# Fitting a minibinder to a ferritin-like protein

An arginine stands out among the alanines, leucines and phenylalanines of this binding site, a positive charge on a largely greasy, helical surface. It belongs to our target, a ferritin-like domain-containing protein from Acidimicrobiia, and facing it is a 76-residue minibinder with two helices.

Target: MATDRAFVVAVLQAAYSGELAAAHAYRGHWRSLWRSRRADARAEIRRIEAEEWHHRRMVGEILAELGHGPQRWREALMWSIGRFFGGLCFVGGWFGPVYAAGRLEAANVGQYEQAAHHAARAGLGRYVPQLEEMVATEARHERYFGSLIVHHPLLPVAARVLGWRPPPAA

Starting binder: MRRRDDDGDDDDDLLFFLLFFIFIKLYEKLQDWMLYIYYFSYVKKHDDDDDDDSDDDIRYAIRSFIEYLRYQRRRR

Predicted starting complex, target first:
Amino acid sequence: MATDRAFVVAVLQAAYSGELAAAHAYRGHWRSLWRSRRADARAEIRRIEAEEWHHRRMVGEILAELGHGPQRWREALMWSIGRFFGGLCFVGGWFGPVYAAGRLEAANVGQYEQAAHHAARAGLGRYVPQLEEMVATEARHERYFGSLIVHHPLLPVAARVLGWRPPPAA
Amino acid sequence: MRRRDDDGDDDDDLLFFLLFFIFIKLYEKLQDWMLYIYYFSYVKKHDDDDDDDSDDDIRYAIRSFIEYLRYQRRRR
């Protein structure tokens, strides 16, 4: 119970700062596509950025209700990493940023699933619906990015080397 | 390495995929490391304040963290 609560707090603090990195990375990602023929992808990634800011706000509220807040040093680090990845999108071509986004969304799905699992065990079941909604949203993001590269020639190599295989469209 | 003149040029994707591979792996390691440091420091701090059960709490924390890493590996 108390250890499960500590796990939830630790994971949500990681998620809060991770959403900051993700939001800035996605901002750079859709901005790097401003001249692209893929206007639909640019618009959707901009929407995904907004959803990451929303998740960050929700996680912050849960942490505050639990009597905790963000770790300031992690916030500074994740801000820097997010801006770095965002900038990398300008020189990363099409496949790299899209594959990276999908793989990192898969990790986010697992992160919120584990947070929900431990919250239920910690007597924090009132947060489980919100955490499961975040799971569903991040899974939708993962499927979206997978759909952009499903036929890309580099996908078989990336899946073998990095391990993430996009989920089937459904 | 060729310079790109427009977005979406697939000829450069391999080089930049390798670059993203390195940074993805480093980022995931950093995230796991930060979670480990904070979680065990937090558990240790609160356990030391209250009782004699610190070994059991630490063992449960280790198991929980290993389970988390196993689950994340399946997702990655």

Structures and outcomes here are all computed by a prediction model, not measured. At each step, a script edits the best design so far, called the parent, beginning with the starting binder.

1. With Y39H/R76P in place, the binder is predicted to underperform the parent. Its Tyr39, in the first helix, covers the target's Ala6, Phe7 and Ala10, while its tail residue Arg76 only grazes the target around Arg103. The variant cannot be placed reliably. Smaller, more polar histidine may suit that nonpolar patch poorly, but the proline could also contribute.

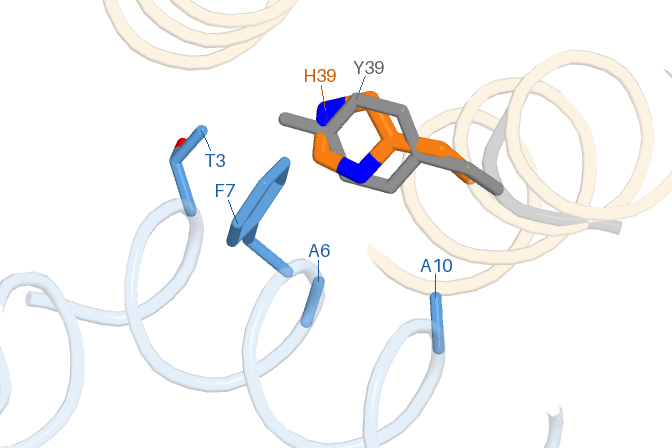
Y39H near the target's Ala6, Phe7 and Ala10, with the old side chain gray, the new one orange and target residues blue. Throughout, dashed lines are the polar contacts of just the one model drawn; the description keeps to bonds found in a majority of the models.

2. Versus the parent, Y60L/Y71L is expected to bind worse. Both tyrosines sit in the binder's second helix and combine packing with hydrogen bonding: Tyr60 bonds to the target's Asp4 and Arg121, and Tyr71 to Glu113. Leucine cannot make those bonds. No dependable binding arrangement emerges, and this step cannot separate the two edits.

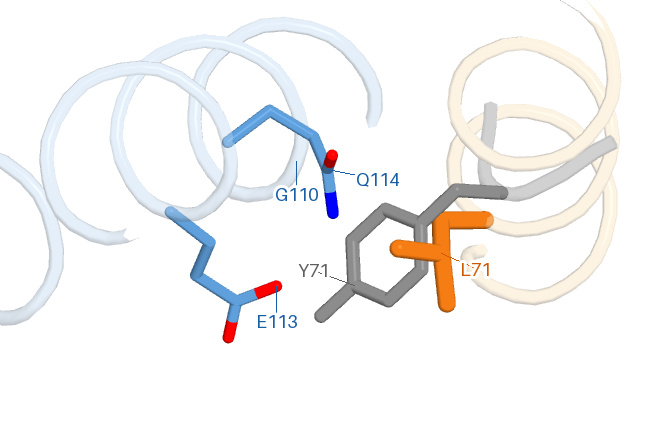
Y71L beside the target's Gly110, Glu113 and Gln114.

3. Incorporating I24Q leaves predicted affinity about the same. The binder's Ile24, in the first helix, rests against the target's Ala100 and Arg103. Glutamine keeps both contacts and adds a hydrogen bond to the Ala100 backbone. That gain may be offset by the cost of stripping water from an amide. The parent stays.

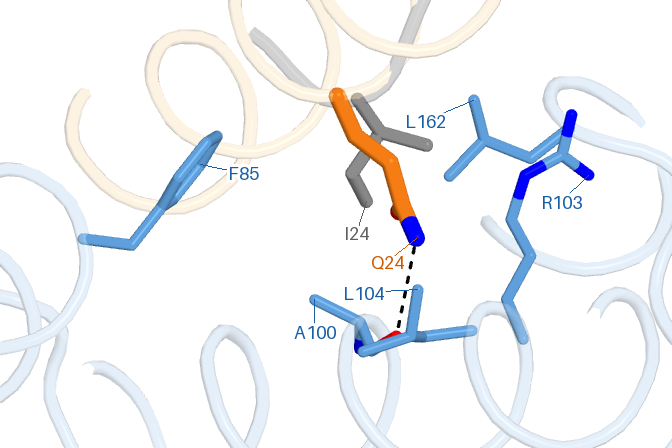
I24Q with the target's Ala100, Arg103 and Leu104.

4. The modelled interface after E67G is plausibly as stable as before. Position 67, in the binder's second helix, makes no lasting target contact as either glutamate or glycine. Glycine tends to loosen helices, but no cost is apparent here.

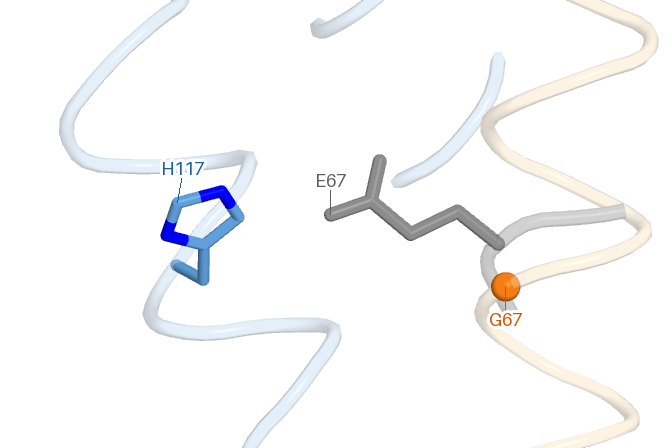
E67G and the target's His117.

5. The predicted effect of Y38W/E67V on binding is neutral. The binder's Tyr38 lies against the target's Ala10, Gln13 and Gln71, and hydrogen bonds to Gln13. Tryptophan lacks that bond and settles on Ala6, Phe7 and Ala10, perhaps an even trade of polar contact for nonpolar packing. The binder's Val67 merely brushes the target's Gln114.

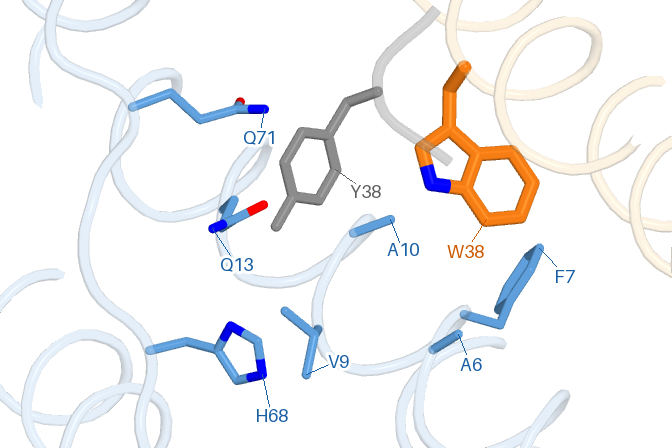
Y38W among the target's Ala6, Phe7, Ala10, Gln13 and Gln71.

6. With S64P in place, the binder matches the parent in the prediction. Its Ser64, in the second helix, hardly reaches the target's Phe7 and His118, whereas proline packs against both. However, the binder's Tyr60 loses its hydrogen bonds to Asp4 and Arg121. Proline lacks the backbone NH a helix relies on, so local distortion may cancel the better fit.

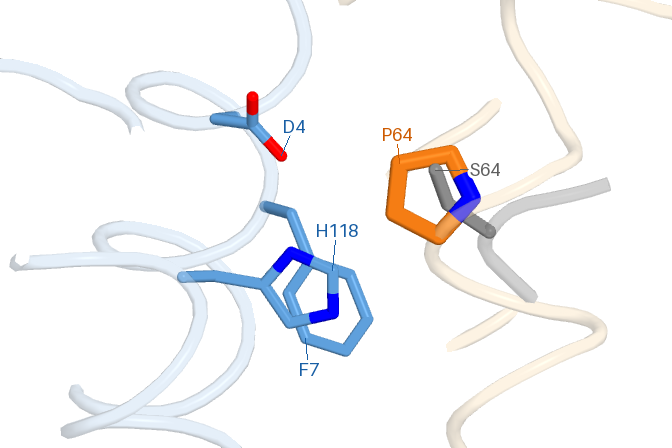
S64P near the target's Asp4, Phe7 and His118.

7. Versus the parent, Y27I/R75S is predicted to bind worse. The binder's Tyr27 spreads across the target's Met78, Ile81, Phe85 and Leu104, and its Arg75 leans on Val109. The variant's position on the target is uncertain. Both replacements are shorter, so either could leave nonpolar surface uncovered.

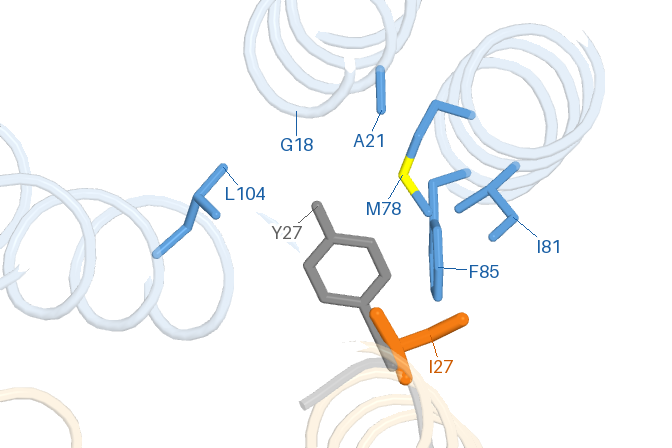
Y27I facing the target's Met78, Ile81, Phe85 and Leu104.

8. Incorporating L14I/R76K is not expected to alter affinity. In the binder's first helix, Ile14 sits against the target's Leu154, which leucine only skims. At the tail, Lys76 brings a positive charge close to the target's Arg103. These conservative swaps may offset each other, or both may matter little.

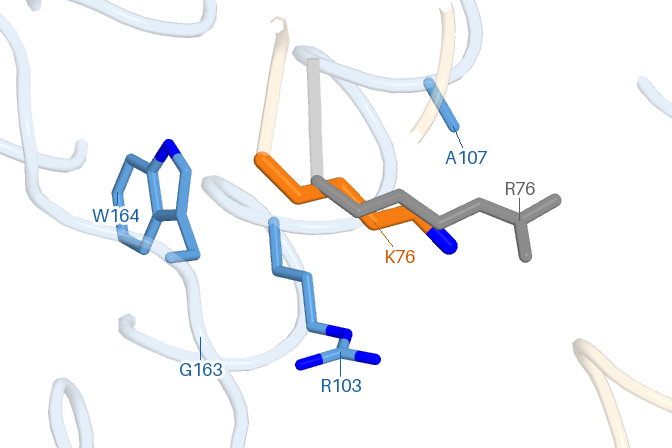
R76K near the target's Arg103, Ala107 and Trp164.

9. The modelled interface after L14I/Y68E is plausibly less stable. The binder's Tyr68 packs against the target's Phe7 and Gln114, and the variant finds no convincing fit. Since L14I is tolerated in step 8, Y68E is the likelier cause: it replaces an aromatic ring with a charge beside a nonpolar side chain.

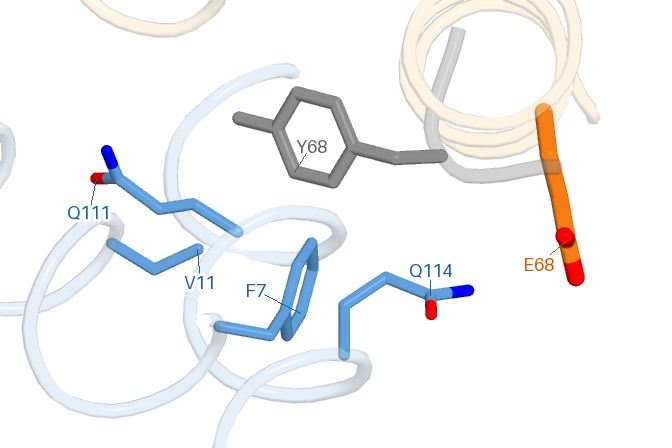
Y68E with the target's Phe7, Val11, Gln111 and Gln114.

10. The computed effect of D10F on binding is neutral. Asp10, near the start of the binder's first helix, has no consistent partner, while phenylalanine reaches the target's Leu154. Extra nonpolar contact at this edge seems to buy little.

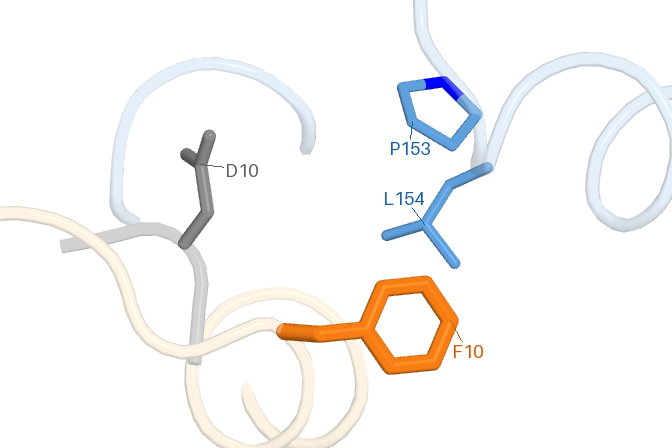
D10F by the target's Pro153 and Leu154, with the old binder laid onto the new pose.

11. With S64T in place, the binder is predicted to outperform the parent by a wide margin. Threonine's extra methyl group turns a glancing touch on the target's Phe7 and His118 into real packing. Proline reaches the same residues in step 6, so threonine's advantage may be filling the space while keeping a normal backbone. Elsewhere, the binder's Phe20 gains the target's Cys89, and its Tyr38 leaves Ala10 to pack and hydrogen bond with Trp73. This design becomes the parent.

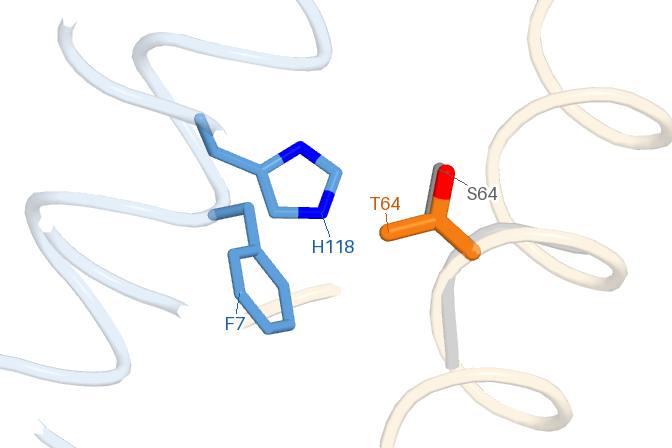
S64T beside the target's Phe7 and His118.

12. Versus the new parent, F23Y/M34A is expected to bind far worse. In the binder's first helix, Tyr23 keeps the target's Phe85 and Leu88 but loses Phe84. Ala34 still touches Trp73 and Arg74, with much less side chain than methionine, and the binder's Phe20 and Tyr38 lose their new contacts. A hydroxyl in a greasy patch or thinner packing could each explain the drop, which comes despite new hydrogen bonds from the binder's Gln31.

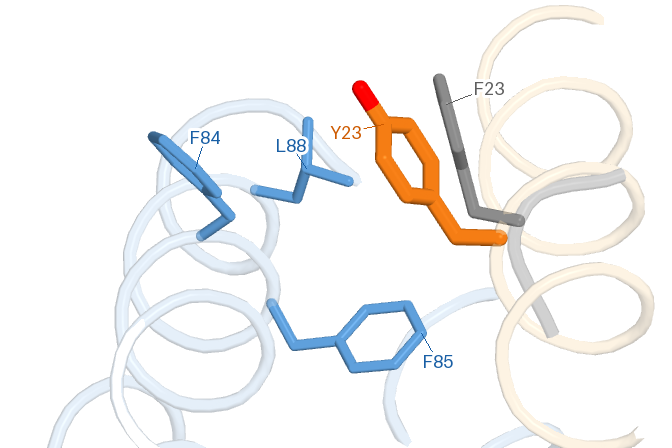
F23Y against the target's Phe84, Phe85 and Leu88.

13. Incorporating F21G/Y71E leaves expected affinity about the same. The binder's Phe21 rests on the target's Leu162, which glycine scarcely reaches. Its Glu71 gives up tyrosine's packing on Gly110, Glu113 and Gln114, along with the bond to Glu113. The contacts do not explain why these losses cost so little. They do hint that Y60L is the larger problem in step 2, though the parent and the replacement at 71 differ.

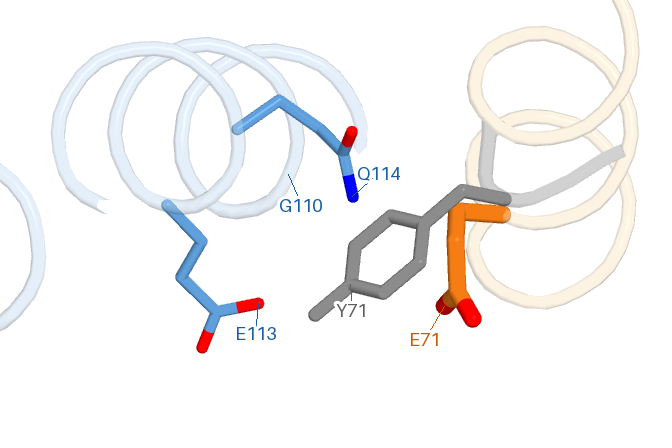
Y71E near the target's Gly110, Glu113 and Gln114.

14. The modelled interface after I24Q/E28F is plausibly more stable. The binder's Glu28 forms a salt bridge with the target's Arg103, whereas Phe28 packs against Arg103, Leu104 and Ala107. Meanwhile, the binder's Gln24 trades isoleucine's contacts with Phe85 and Leu104 for hydrogen bonds to Arg103 and the Ala100 backbone. The arginine thus keeps a polar partner and gains an aromatic neighbor. I24Q alone is neutral on the earlier parent, but E28F is never tested alone, so the credit goes to the pair. Both edits join S64T in the new parent.

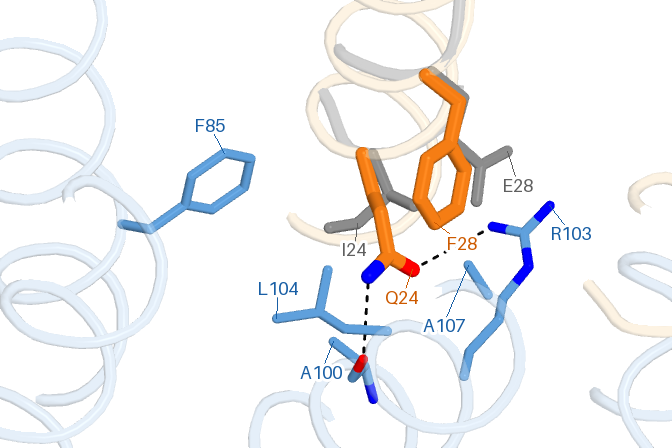
I24Q/E28F around the target's Ala100, Arg103, Leu104 and Ala107.

15. The predicted effect of D6E on binding is neutral. Position 6 lies in the binder's opening loop, and neither acidic side chain holds a contact with the target, so the added length probably has nothing to act on.

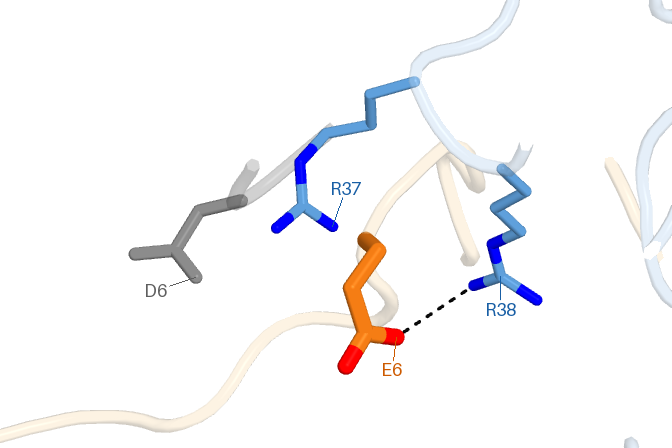
D6E and the target's Arg37 and Arg38, with the old binder laid onto the new pose.

16. With H46E in place, the binder is modelled as matching the parent. Its His46, at the end of the first helix, rests on the target's Ala2, and glutamate makes only a faint contact there. Far away, the binder's Asp13 gains a hydrogen bond to the target's Trp94 backbone. The Ala2 contact appears dispensable.

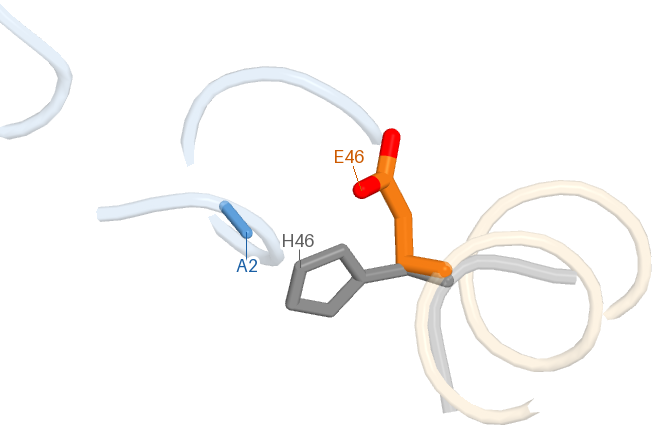
H46E next to the target's Ala2.

17. Versus the parent, F28K is predicted to bind far worse. The edit removes the binder's ring from the target's Arg103, Leu104 and Ala107, and the model can no longer place the binder with confidence. Both glutamate and phenylalanine are workable here, so repulsion between lysine and Arg103 probably adds to the lost packing.

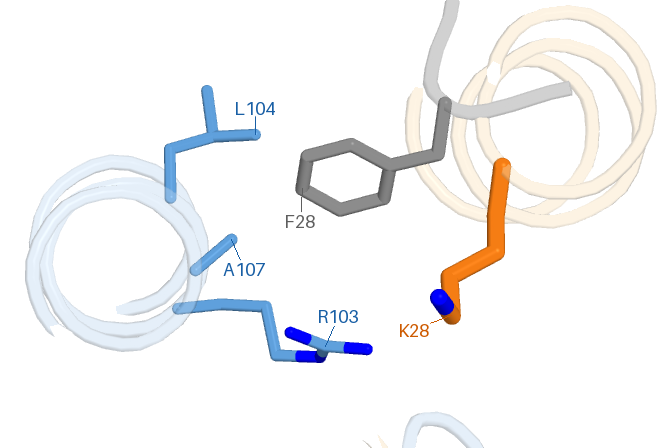
F28K facing the target's Arg103, Leu104 and Ala107.

18. Incorporating F21W is expected to reduce affinity. Like phenylalanine, tryptophan touches the target's Val161 and Leu162. But the binder's Phe16 loses Val91 and its Phe20 loses Leu88 and Gly96, while its Asp12 and Asp13 pick up contacts with Gly92 and Gly93. With glycine tolerated at 21 in step 13, excess bulk shifting the helix is a reasonable inference.

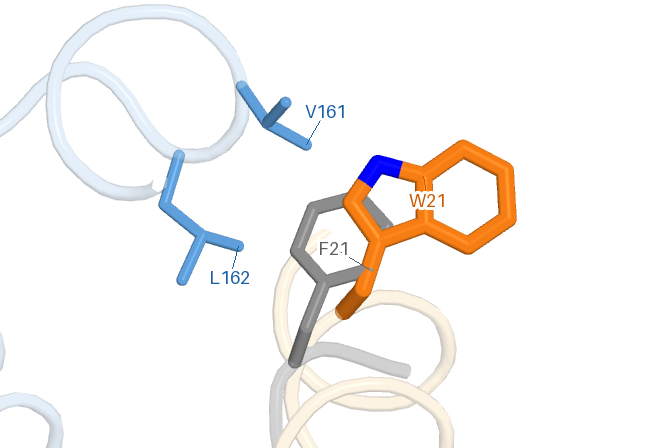
F21W against the target's Val161 and Leu162.

The best design overall comes from step 14 and carries I24Q/E28F/S64T. Its interface is confidently modelled, and it is predicted to bind far better than the starting binder.

Final binder: MRRRDDDGDDDDDLLFFLLFFIFQKLYFKLQDWMLYIYYFSYVKKHDDDDDDDSDDDIRYAIRTFIEYLRYQRRRR

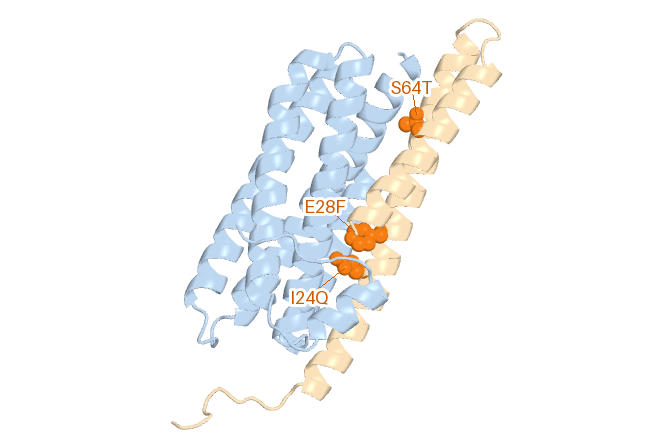
The final complex, with the target pale blue, the binder pale orange and side chains that differ from the start as orange spheres.

So what does this target want? The predictions favor a first helix that covers its greasy surface with aromatic rings, including the binder's Phe16, Phe17, Phe20, Phe23 and Tyr27, although none of these is tested singly. Around the target's Arg103, they favor a hydrogen-bonding glutamine at binder position 24 together with phenylalanine at 28. By the target's Phe7 and His118, they favor threonine at 64, compact but fuller than serine. The binder's Tyr68 looks worth keeping, as do Met34, Tyr39 and Tyr60, on the weaker evidence of paired edits.

The predictions argue against a positive charge at binder position 28, tryptophan at 21 and probably an acid at 68, while proline at 64 gains nothing. Positions 6, 10, 14, 46 and 67 tolerate the changes tried but offer no computed benefit.